# Mutating a nanobody against the lipoprotein Blc

The target was Blc, an outer membrane lipoprotein from Gammaproteobacteria.

Target sequence: MAAHRIALILASLIAGCSGNVRPITPVAEVDLDRFMGDWYVIAHIPSRPEREAYNAIENYRRADDGKILTRFRYRDGGYDRPVETMHPVGTVKAGTGNAIWGMQFIWPIQAEYVVVYLSPDYSQTIIGRSKRDYAWIMARTPSISEPDYQRHLARLRELGYRLDDLRKVPQTWPEPATP

Starting nanobody, numbered sequentially along the chain: QVQLQESGGGLVAAGGSLRLSCAASGNISGIFKMGWYRQAPGKERELVASIESNGYIYYADSVKGRFTISRDNAKNTVYLAMASLKPEDTAVYYCAATTFGFLLAPFFLLKQKRYWGQGTQVTVSS

Backbone model:
């Protein structure tokens, strides 16, 4: 049962939903060098009913071979909790204007990662997926204005996301020394 | 459920070598990280080395250059080769595996669950 469901989800994630789900429209182009660096996670779909992330940040940097080295850091369940990290590796899909990546946490799985919105100044972005199962609103700052946030929610609705399972990520900075 | 079976501990003279093994069994499909912690008497358990499923490796500064972590994917087994052992390396060594939901977003923060082995004693005599 678990292996079958993993394989089904992997096929959907990896294949980009070739016959079962309509593709999501990416941005036309991403300048990868400008996209690198820290992105605060502002909100995500879906939420979870258990302990959730606090002060979540994604950091991206380019490797020499063209892959994207990622550091995800967060505190699980509160600002006083230890920092947890993970280091997935992104592979940019050729011919997509750098807007579609495969993100690998567990070898050999490549999870679909689609840049569906990017502000002209590279300060705010929305990451989505063809299945509309997950979405991320991220920014260069730990908070964004309420009008900007509402525009991102409207864009997610237009893309076909349900928003009833959305969670804002608590962000309180600065922190003491990070462990 | 993940079950972890450690082996390879023992008594060794300073400057010597040991190789620890940790075999994972059970519901292993969601393991994204395996590694070794150690706990000396009167001290907190500390991370020694870890390896993520995608190949990312971490070493604590105190063991860098002396310890090597490796993985055999066919056997779901992680090894810790310990060389140039010092009396300060004396501790109970614990294998750990960290899982998260296999159906969830790959870089967004899901509840992680950590599983522990029973521990294996390493004693380095001076």
């Amino acid at each position: 049962m678990a292996a079958h469901r993993i394989a089904l989800i992997l096929a959907s994630l990896i294949a980009g939903c070739s016959g079962n789900v309509r593709p999501i429209t990416p941005v036309a182009e991403v300048d990868l060098d400008r996209f690198m660096g820290d992105w605060y996670v502002i909100a995500h779909i879906p939420s979870r009913p258990e302990r959730e992330a606090y002060n979540a940040i994604e950091n991206y940097r380019r490797a020499d071979d063209g892959k994207i080295l990622t550091r995800f850091r967060y505190r699980d369940g509160g600002y006083d909790r230890p920092v947890e990290t993970m280091h997935p590796v992104g592979t940019v899909k050729a011919g997509t204007g750098n807007a579609i990546w495969g993100m690998q946490f567990i070898w050999p799985i490549q999870a679909e990662y689609v840049v569906v919105y990017l502000s002209p100044d590279y300060s705010q972005t929305i990451i989505g997926r063809s299945k509309r199962d997950y979405a991320w609103i991220m920014a260069r700052t730990p908070s964004i204005s309420e009008p900007d946030y509402q525009r991102h929610l409207a864009r997610l609705r237009e893309l076909g996301y349900r928003l009833d399972d959305l969670r804002k990520v608590p962000q309180t900075w600065p922190e003491p020394a990070t462990p | 459920q993940v079950q972890l079976q450690e082996s390879g501990g023992g008594l060794v003279a300073a400057g010597g070598s040991l190789r620890l093994s940790c075999a994972a069994s059970g519901n292993i499909s969601g393991i994204f990280k395996m590694g070794w912690y150690r706990q000396a008497p009167g001290k907190e358990r500390e991370l020694v080395a870890s390896i993520e499923s995608n190949g990312y490796i971490y070493y604590a500064d105190s063991v860098k250059g002396r310890f090597t972590i490796s993985r055999d994917n066919a056997k779901n087994t992680v090894y810790l080769a310990m060389a140039s052992l010092k009396p300060e390396d004396t501790a109970v060594y614990y294998c750990a595996a960290t899982t998260f939901g296999f159906l969830l977003a790959p870089f967004f923060l899901l509840k992680q669950k950590r599983y522990w082995g029973q521990g294996t004693q390493v004693t380095v005599s001076s």

All structures and effects on binding here were computed, not measured.

## Variant 1: positions 52 and 108

The nanobody received histidine in place of Glu52 in CDR2 and valine in place of Phe108 in CDR3. Glu52 had hydrogen-bonded to the side chain and backbone of Blc's His87, while Phe108 rested against Blc's Trp136.

One would expect this variant to bind far more weakly than the starting design. No reliable pose emerged. Histidine may have been a poor stand-in for the carboxylate, or valine too short to reach the tryptophan.

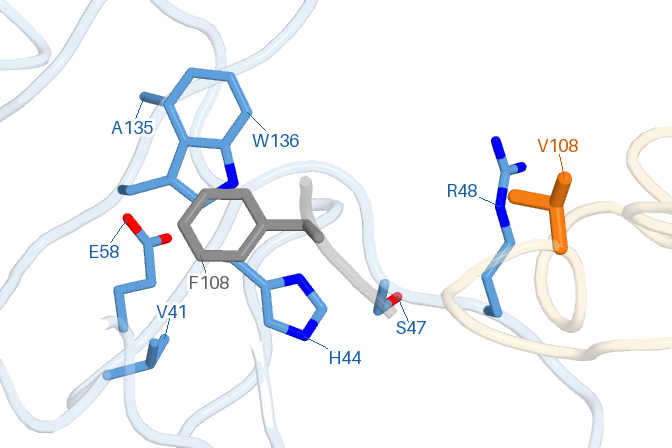
Valine (orange) in place of Phe108 (gray), overlaid on the earlier pose, with Blc residues including His44, Glu58 and Trp136 in blue. Here and below, any dashes link polar atoms that lie close in one sampled model; some don't hold up in repeat predictions, and the text doesn't count them.

## Variant 2: positions 53, 54, 100 and 109

CDR2 took aspartate in place of Ser53 and tyrosine in place of Asn54, which had hydrogen-bonded to Blc's backbone at Trp107 and at His87 and Gln104, respectively. CDR3 took asparagine in place of Phe100, which lay against Blc's Phe105 and Ile106, and phenylalanine in place of Leu109, which touched Blc's Ala53.

Predicted affinity moved sharply downward, and the binder could not be placed with confidence. Added charge and bulk beside Blc's backbone were plausible causes, though no mutation could be singled out.

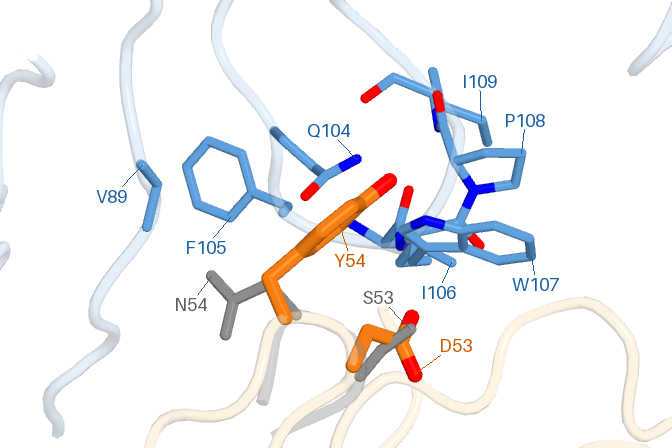
Tyrosine in place of Asn54 and aspartate in place of Ser53, overlaid on the earlier pose near Blc's Gln104, Ile106 and Trp107.

## Variant 3: positions 109 and 110

CDR3 received tyrosine in place of Leu109, the neighbor of Blc's Ala53, and proline in place of Leu110, which only grazed Blc's Arg48 and Tyr74.

The pair made modelled binding stronger, and this became the running best. Tyr109 nestled among Blc's Val41, His44, Ala53, Ala56, Tyr74 and Trp136 and hydrogen-bonded to its Glu58. Pro110 lay against Blc's Tyr74 and Met86, with a backbone hydrogen bond to the former. Tyrosine probably suited a largely nonpolar pocket containing an acid, and proline may have steadied the loop.

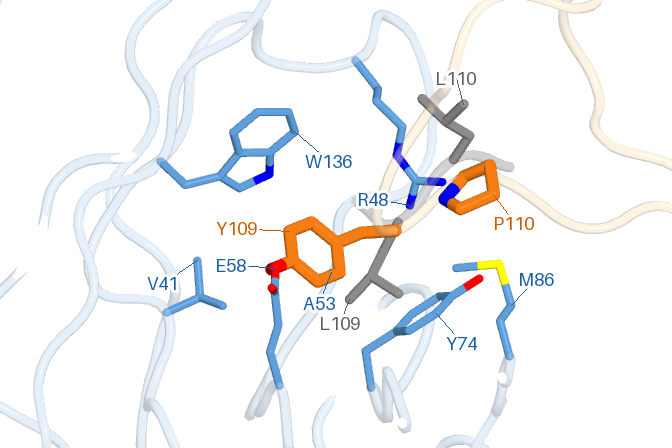
Tyrosine in place of Leu109 and proline in place of Leu110, with Blc's Glu58, Tyr74, Met86 and Trp136.

## Variant 4: positions 32 and 107

Valine went in place of Phe32, a CDR1 residue touching Blc's Met86 and Ile106, and glycine in place of Phe107, which leaned on Blc's Tyr134 from CDR3.

This variant underperformed the running best in predicted binding. Val32 kept the same partners and Gly107 made a backbone hydrogen bond to Blc's Glu58, but the pose shifted and the binder's Phe100 left Blc's Phe105 and Ile106. Removing the two rings likely cost more than the new bond repaid.

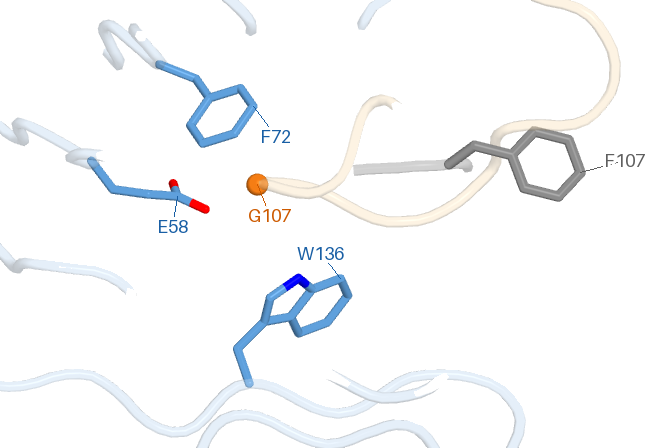
Glycine in place of Phe107, with the old binder overlaid on the new pose near Blc's Glu58, Phe72 and Trp136.

## Variant 5: positions 29, 54, 106 and 108

The binder took phenylalanine in place of Ser29, threonine in place of Asn54, valine in place of Pro106 and asparagine in place of Phe108. Ser29 had no lasting contact, Asn54 bonded to Blc's backbone at His87 and Gln104, and Pro106 brushed Blc's Phe105 and Tyr134. Phe108 sat among Blc's Phe72, Phe105, Tyr113 and Trp136.

Once these were made, the computed interaction was strengthened, and all four were carried forward. Phe29 stayed clear of the target. Thr54 kept the His87 bond and touched Blc's Val89, Gln104 and Phe105, while Val106 also met Phe105. Asn108 hydrogen-bonded to Blc's His44 and Pro46 backbone. CDR3 seemed to have resettled, with position 108 in a polar role, although credit belonged to the group.

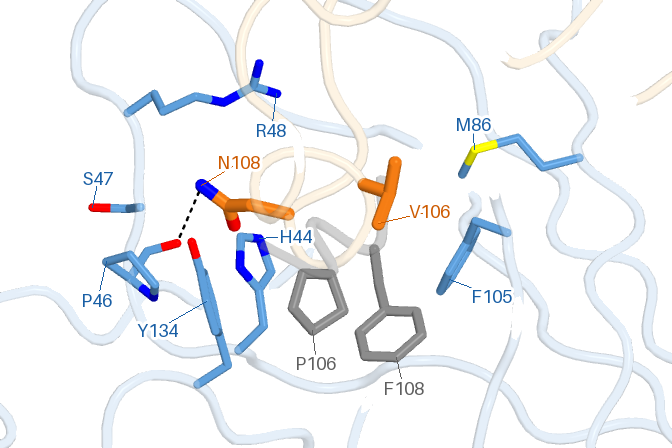
Asparagine in place of Phe108 and valine in place of Pro106, with Blc's His44, Pro46 and Phe105.

## Variant 6: positions 56, 107, 109 and 110

This variant carried lysine in place of Tyr56, isoleucine in place of Phe107, arginine in place of Tyr109 and alanine in place of Pro110. Tyr56 had touched Blc's His87, and Phe107 its Phe105, Ala111, Arg129, Tyr134 and Trp136. Tyr109 filled the pocket by Blc's Glu58, and Pro110 bonded to Blc's Tyr74.

The complex was predicted to form far less readily, with no dependable pose. Arginine could in principle have paired with Glu58, but losing three aromatic side chains probably removed too much packing.

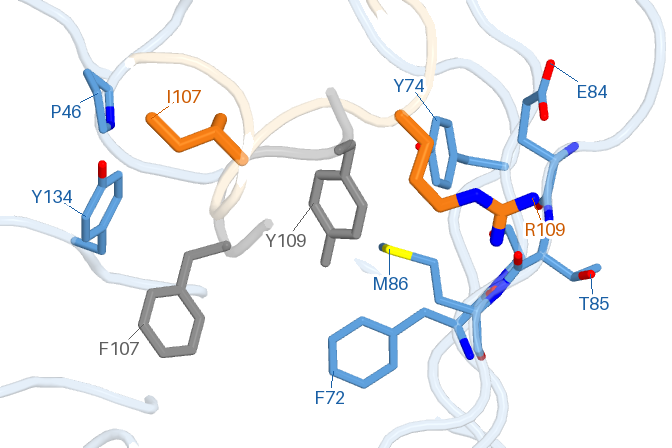
Arginine in place of Tyr109 and isoleucine in place of Phe107, overlaid on the earlier pose near Blc's Phe72, Tyr74 and Met86.

## Variant 7: positions 54 and 112

Glutamine went in place of Thr54, which bonded to Blc's His87 backbone, and serine in place of Gln112, which rested on Blc's Glu84.

One would expect this variant to bind about as tightly as the running best, which stayed unchanged. Gln54 preserved the backbone bond, and Ser112 hydrogen-bonded to Glu84. Both sites apparently tolerated other neutral polar side chains.

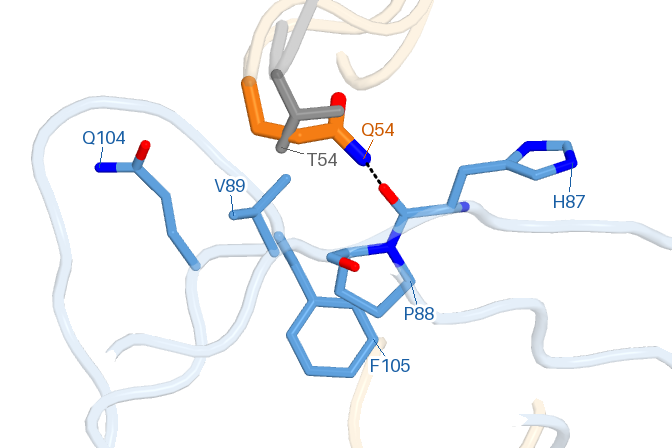
Glutamine in place of Thr54, with Blc's His87, Pro88 and Gln104.

## Variant 8: positions 30 and 106

The binder received glutamine in place of Gly30, which skimmed Blc's Ile106 from CDR1, and isoleucine in place of Val106, which contacted Blc's Phe105.

Modelled affinity fell steeply, and the binder adopted a different pose. Gln30 hardly reached Blc, and the new isoleucine only brushed Blc's Tyr134. The contacts did little to explain so large a drop.

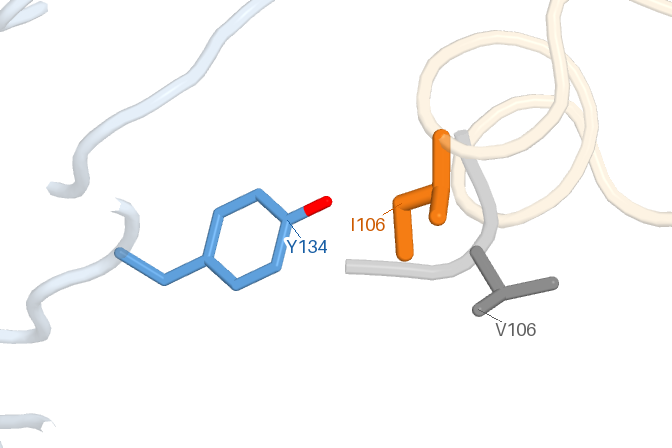
Isoleucine in place of Val106, with the old binder overlaid on the new pose near Blc's Tyr134.

## Variant 9: positions 106, 107, 108 and 110

CDR3 took isoleucine in place of Val106 and glycine in place of Phe107, both neighbors of Blc's Phe105. It also took phenylalanine in place of Asn108, which bonded to Blc's His44 and Pro46, and valine in place of Pro110, which bonded to Blc's Tyr74.

These mutations made predicted binding weaker. The new isoleucine and phenylalanine reached Blc's Trp136, and Val110 kept the Tyr74 bond. However, Gly107 made little contact, position 108 lost its hydrogen bonds, and the binder's Tyr109 lost its bond to Blc's Glu58. The new packing presumably could not compensate.

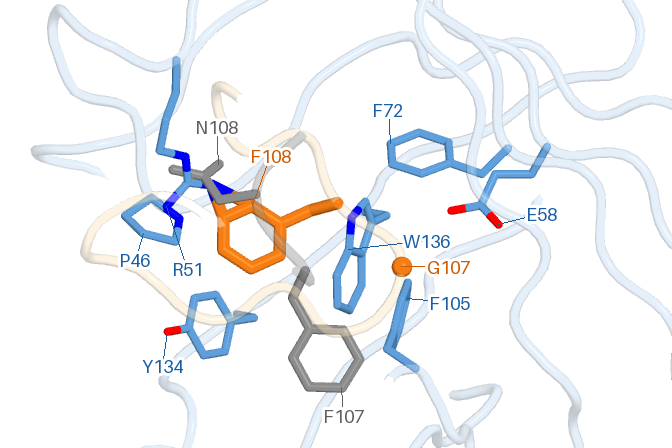
Phenylalanine in place of Asn108 and glycine in place of Phe107, with Blc's Pro46, Phe105 and Trp136.

## Variant 10: positions 32 and 108

Tyrosine went in place of Phe32, beside Blc's Met86 and Ile106, and histidine in place of Asn108, the partner of Blc's His44 and Pro46.

This variant roughly matched the running best in computed binding and was not kept. Tyr32 retained its packing and added a bond to Blc's His87 backbone. His108 still bonded to Pro46, but the binder's Tyr109 lost its bond to Blc's Trp136. Gains and losses may have cancelled.

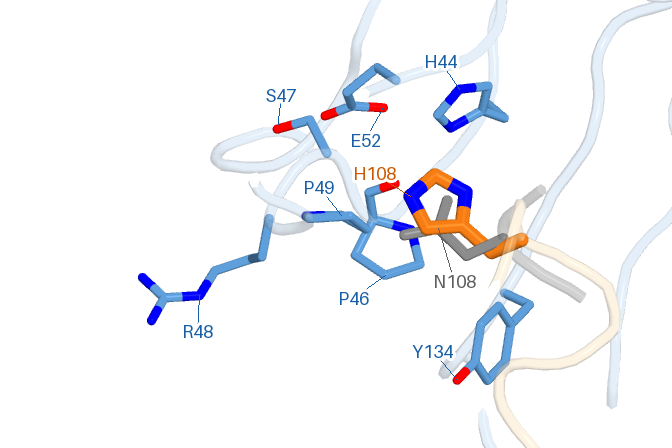
Histidine in place of Asn108, with Blc's His44, Pro46 and Tyr134.

## Variant 11: positions 103 and 110

CDR3 received valine in place of Leu103, which lay against Blc's Ile106 and Ile109, and tyrosine in place of Pro110, whose backbone bonded to Blc's Tyr74.

With these changes, the modelled interaction was undermined. Both new residues made only glancing contact, the Tyr74 bond disappeared, and the pose shifted. Valine may have been too short, or tyrosine too bulky for that part of the loop.

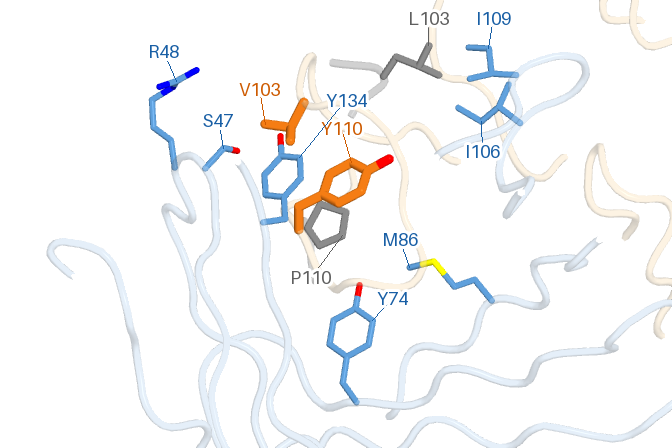
Tyrosine in place of Pro110 and valine in place of Leu103, with Blc's Tyr74, Ile106 and Ile109.

## Variant 12: positions 30 and 31

CDR1 took histidine in place of Gly30 and threonine in place of Ile31. Both original residues had lightly touched Blc's Ile106.

The complex was predicted to form less readily. Yet His30 now packed against Blc's Trp107 and Thr31 against its Ile106, so contacts did not account for the decline. Since variant 8 also replaced Gly30, the loop may have needed glycine's flexibility.

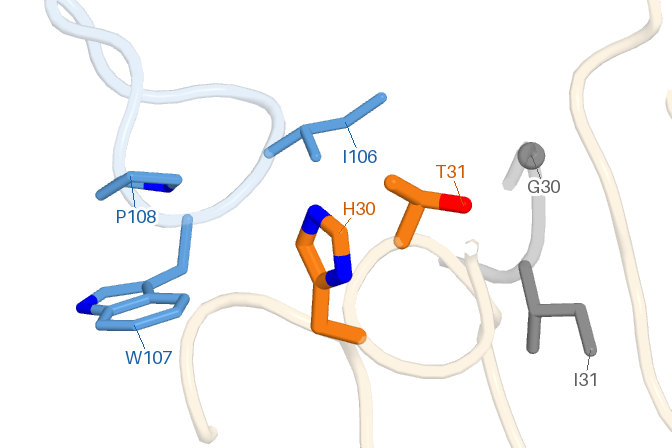
Histidine in place of Gly30 and threonine in place of Ile31, with the old binder overlaid on the new pose near Blc's Ile106 and Trp107.

## Variant 13: positions 104 and 105

CDR3 received alanine in place of Leu104, which touched Blc's Tyr134 and bonded to it through the backbone, and proline in place of Ala105, which had no stable contact.

One would expect this variant to bind far more tightly, and it became the running best. Ala104 made no lasting contact, and Pro105 only skimmed the target. The pose shifted, however, bringing the binder's Phe102 onto Blc's Pro49 and Glu50, and its Val106 onto Blc's Arg129. The benefit probably came from reshaping the loop so that neighboring residues fitted better.

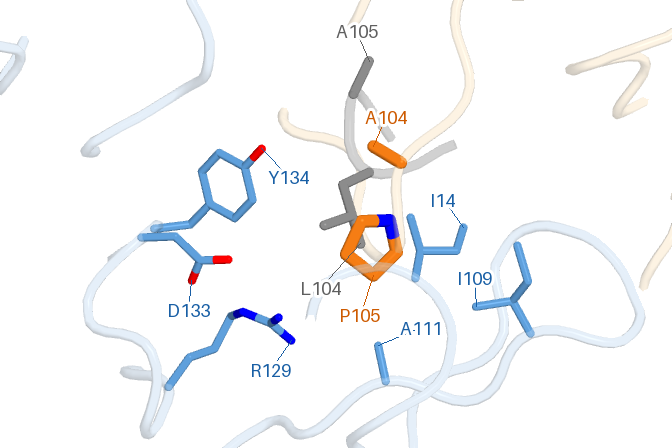
Alanine in place of Leu104 and proline in place of Ala105, with Blc's Ile109, Ala111, Arg129 and Tyr134.

## Variant 14: positions 32 and 104

Isoleucine went in place of Phe32, still beside Blc's Met86 and Ile106, and tryptophan in place of Ala104, which was not steadily touching Blc.

Predicted affinity dropped a long way. Ile32 kept those partners and Trp104 reached Blc's Arg48, but the pose shifted and the binder's Phe102 left Blc's Pro49. The bulky tryptophan may have disturbed the loop, or the missing ring at position 32 may have mattered.

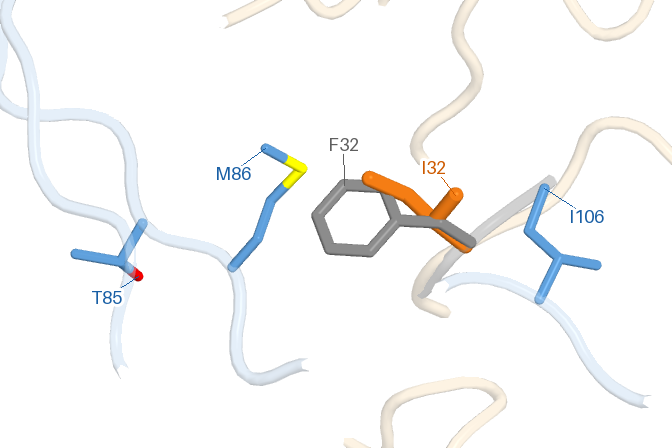
Isoleucine in place of Phe32, with Blc's Thr85, Met86 and Ile106.

## Variant 15: positions 108 and 109

CDR3 took tryptophan in place of Asn108, by now hydrogen-bonded to Blc's His44, Glu50 and Trp136, and phenylalanine in place of Tyr109, which bonded to Blc's Glu58 and Trp136.

The pair made computed binding much weaker. Trp108 merely packed against Blc's Trp136. Phe109 stayed in the pocket and gained a backbone bond to Blc's Arg48, but the earlier hydrogen bonds were gone and the pose shifted. Nonpolar bulk apparently could not replace that polar network.

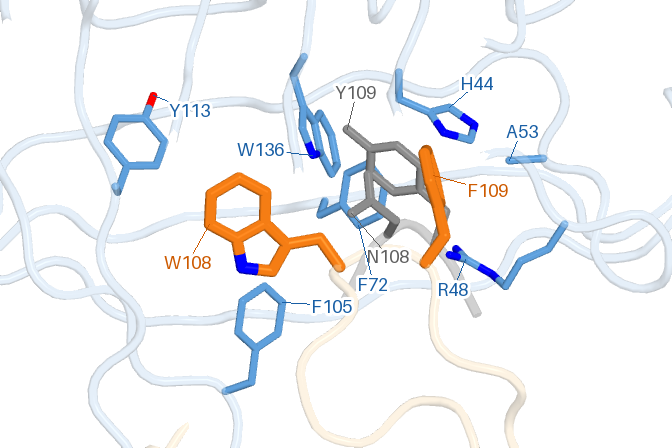
Phenylalanine in place of Tyr109 and tryptophan in place of Asn108, with Blc's His44, Arg48, Phe72 and Trp136.

## What Blc wants from a binder

The best design was variant 13, which included the mutations of variants 3 and 5 and was predicted to bind far better than the start.

Final sequence: QVQLQESGGGLVAAGGSLRLSCAASGNIFGIFKMGWYRQAPGKERELVASIESTGYIYYADSVKGRFTISRDNAKNTVYLAMASLKPEDTAVYYCAATTFGFLAPVFNYPKQKRYWGQGTQVTVSS

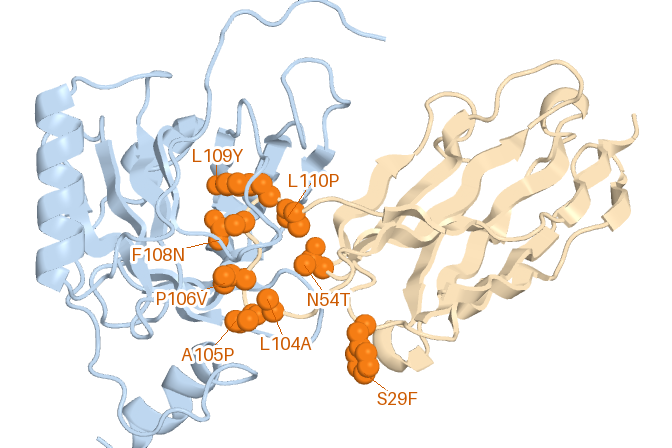
The final complex, with Blc in pale blue, the nanobody in pale orange and side chains that differ from the start as orange spheres.

Mutations always came in groups, so lessons about single positions remain inferences. In CDR3, the predictions favored tyrosine at 109, filling Blc's pocket and bonding to its Glu58 and Trp136. They favored a polar residue at 108, asparagine or perhaps histidine, facing Blc's His44 and Pro46. Val106 and Phe107 covered Blc's Phe105, while Ala104, Pro105 and Pro110 seemed to shape the loop.

Elsewhere, the favored designs kept an aromatic ring at 32 against Blc's Met86 and Ile106. Glu52, Ser53 and a neutral polar residue at 54 hydrogen-bonded to Blc's backbone at His87 and Trp107.

The predictions argued against variants that replaced Gly30, removed the rings at 32 or 107, put tryptophan at 104, or gave up the hydrogen bonds at 108 and 109.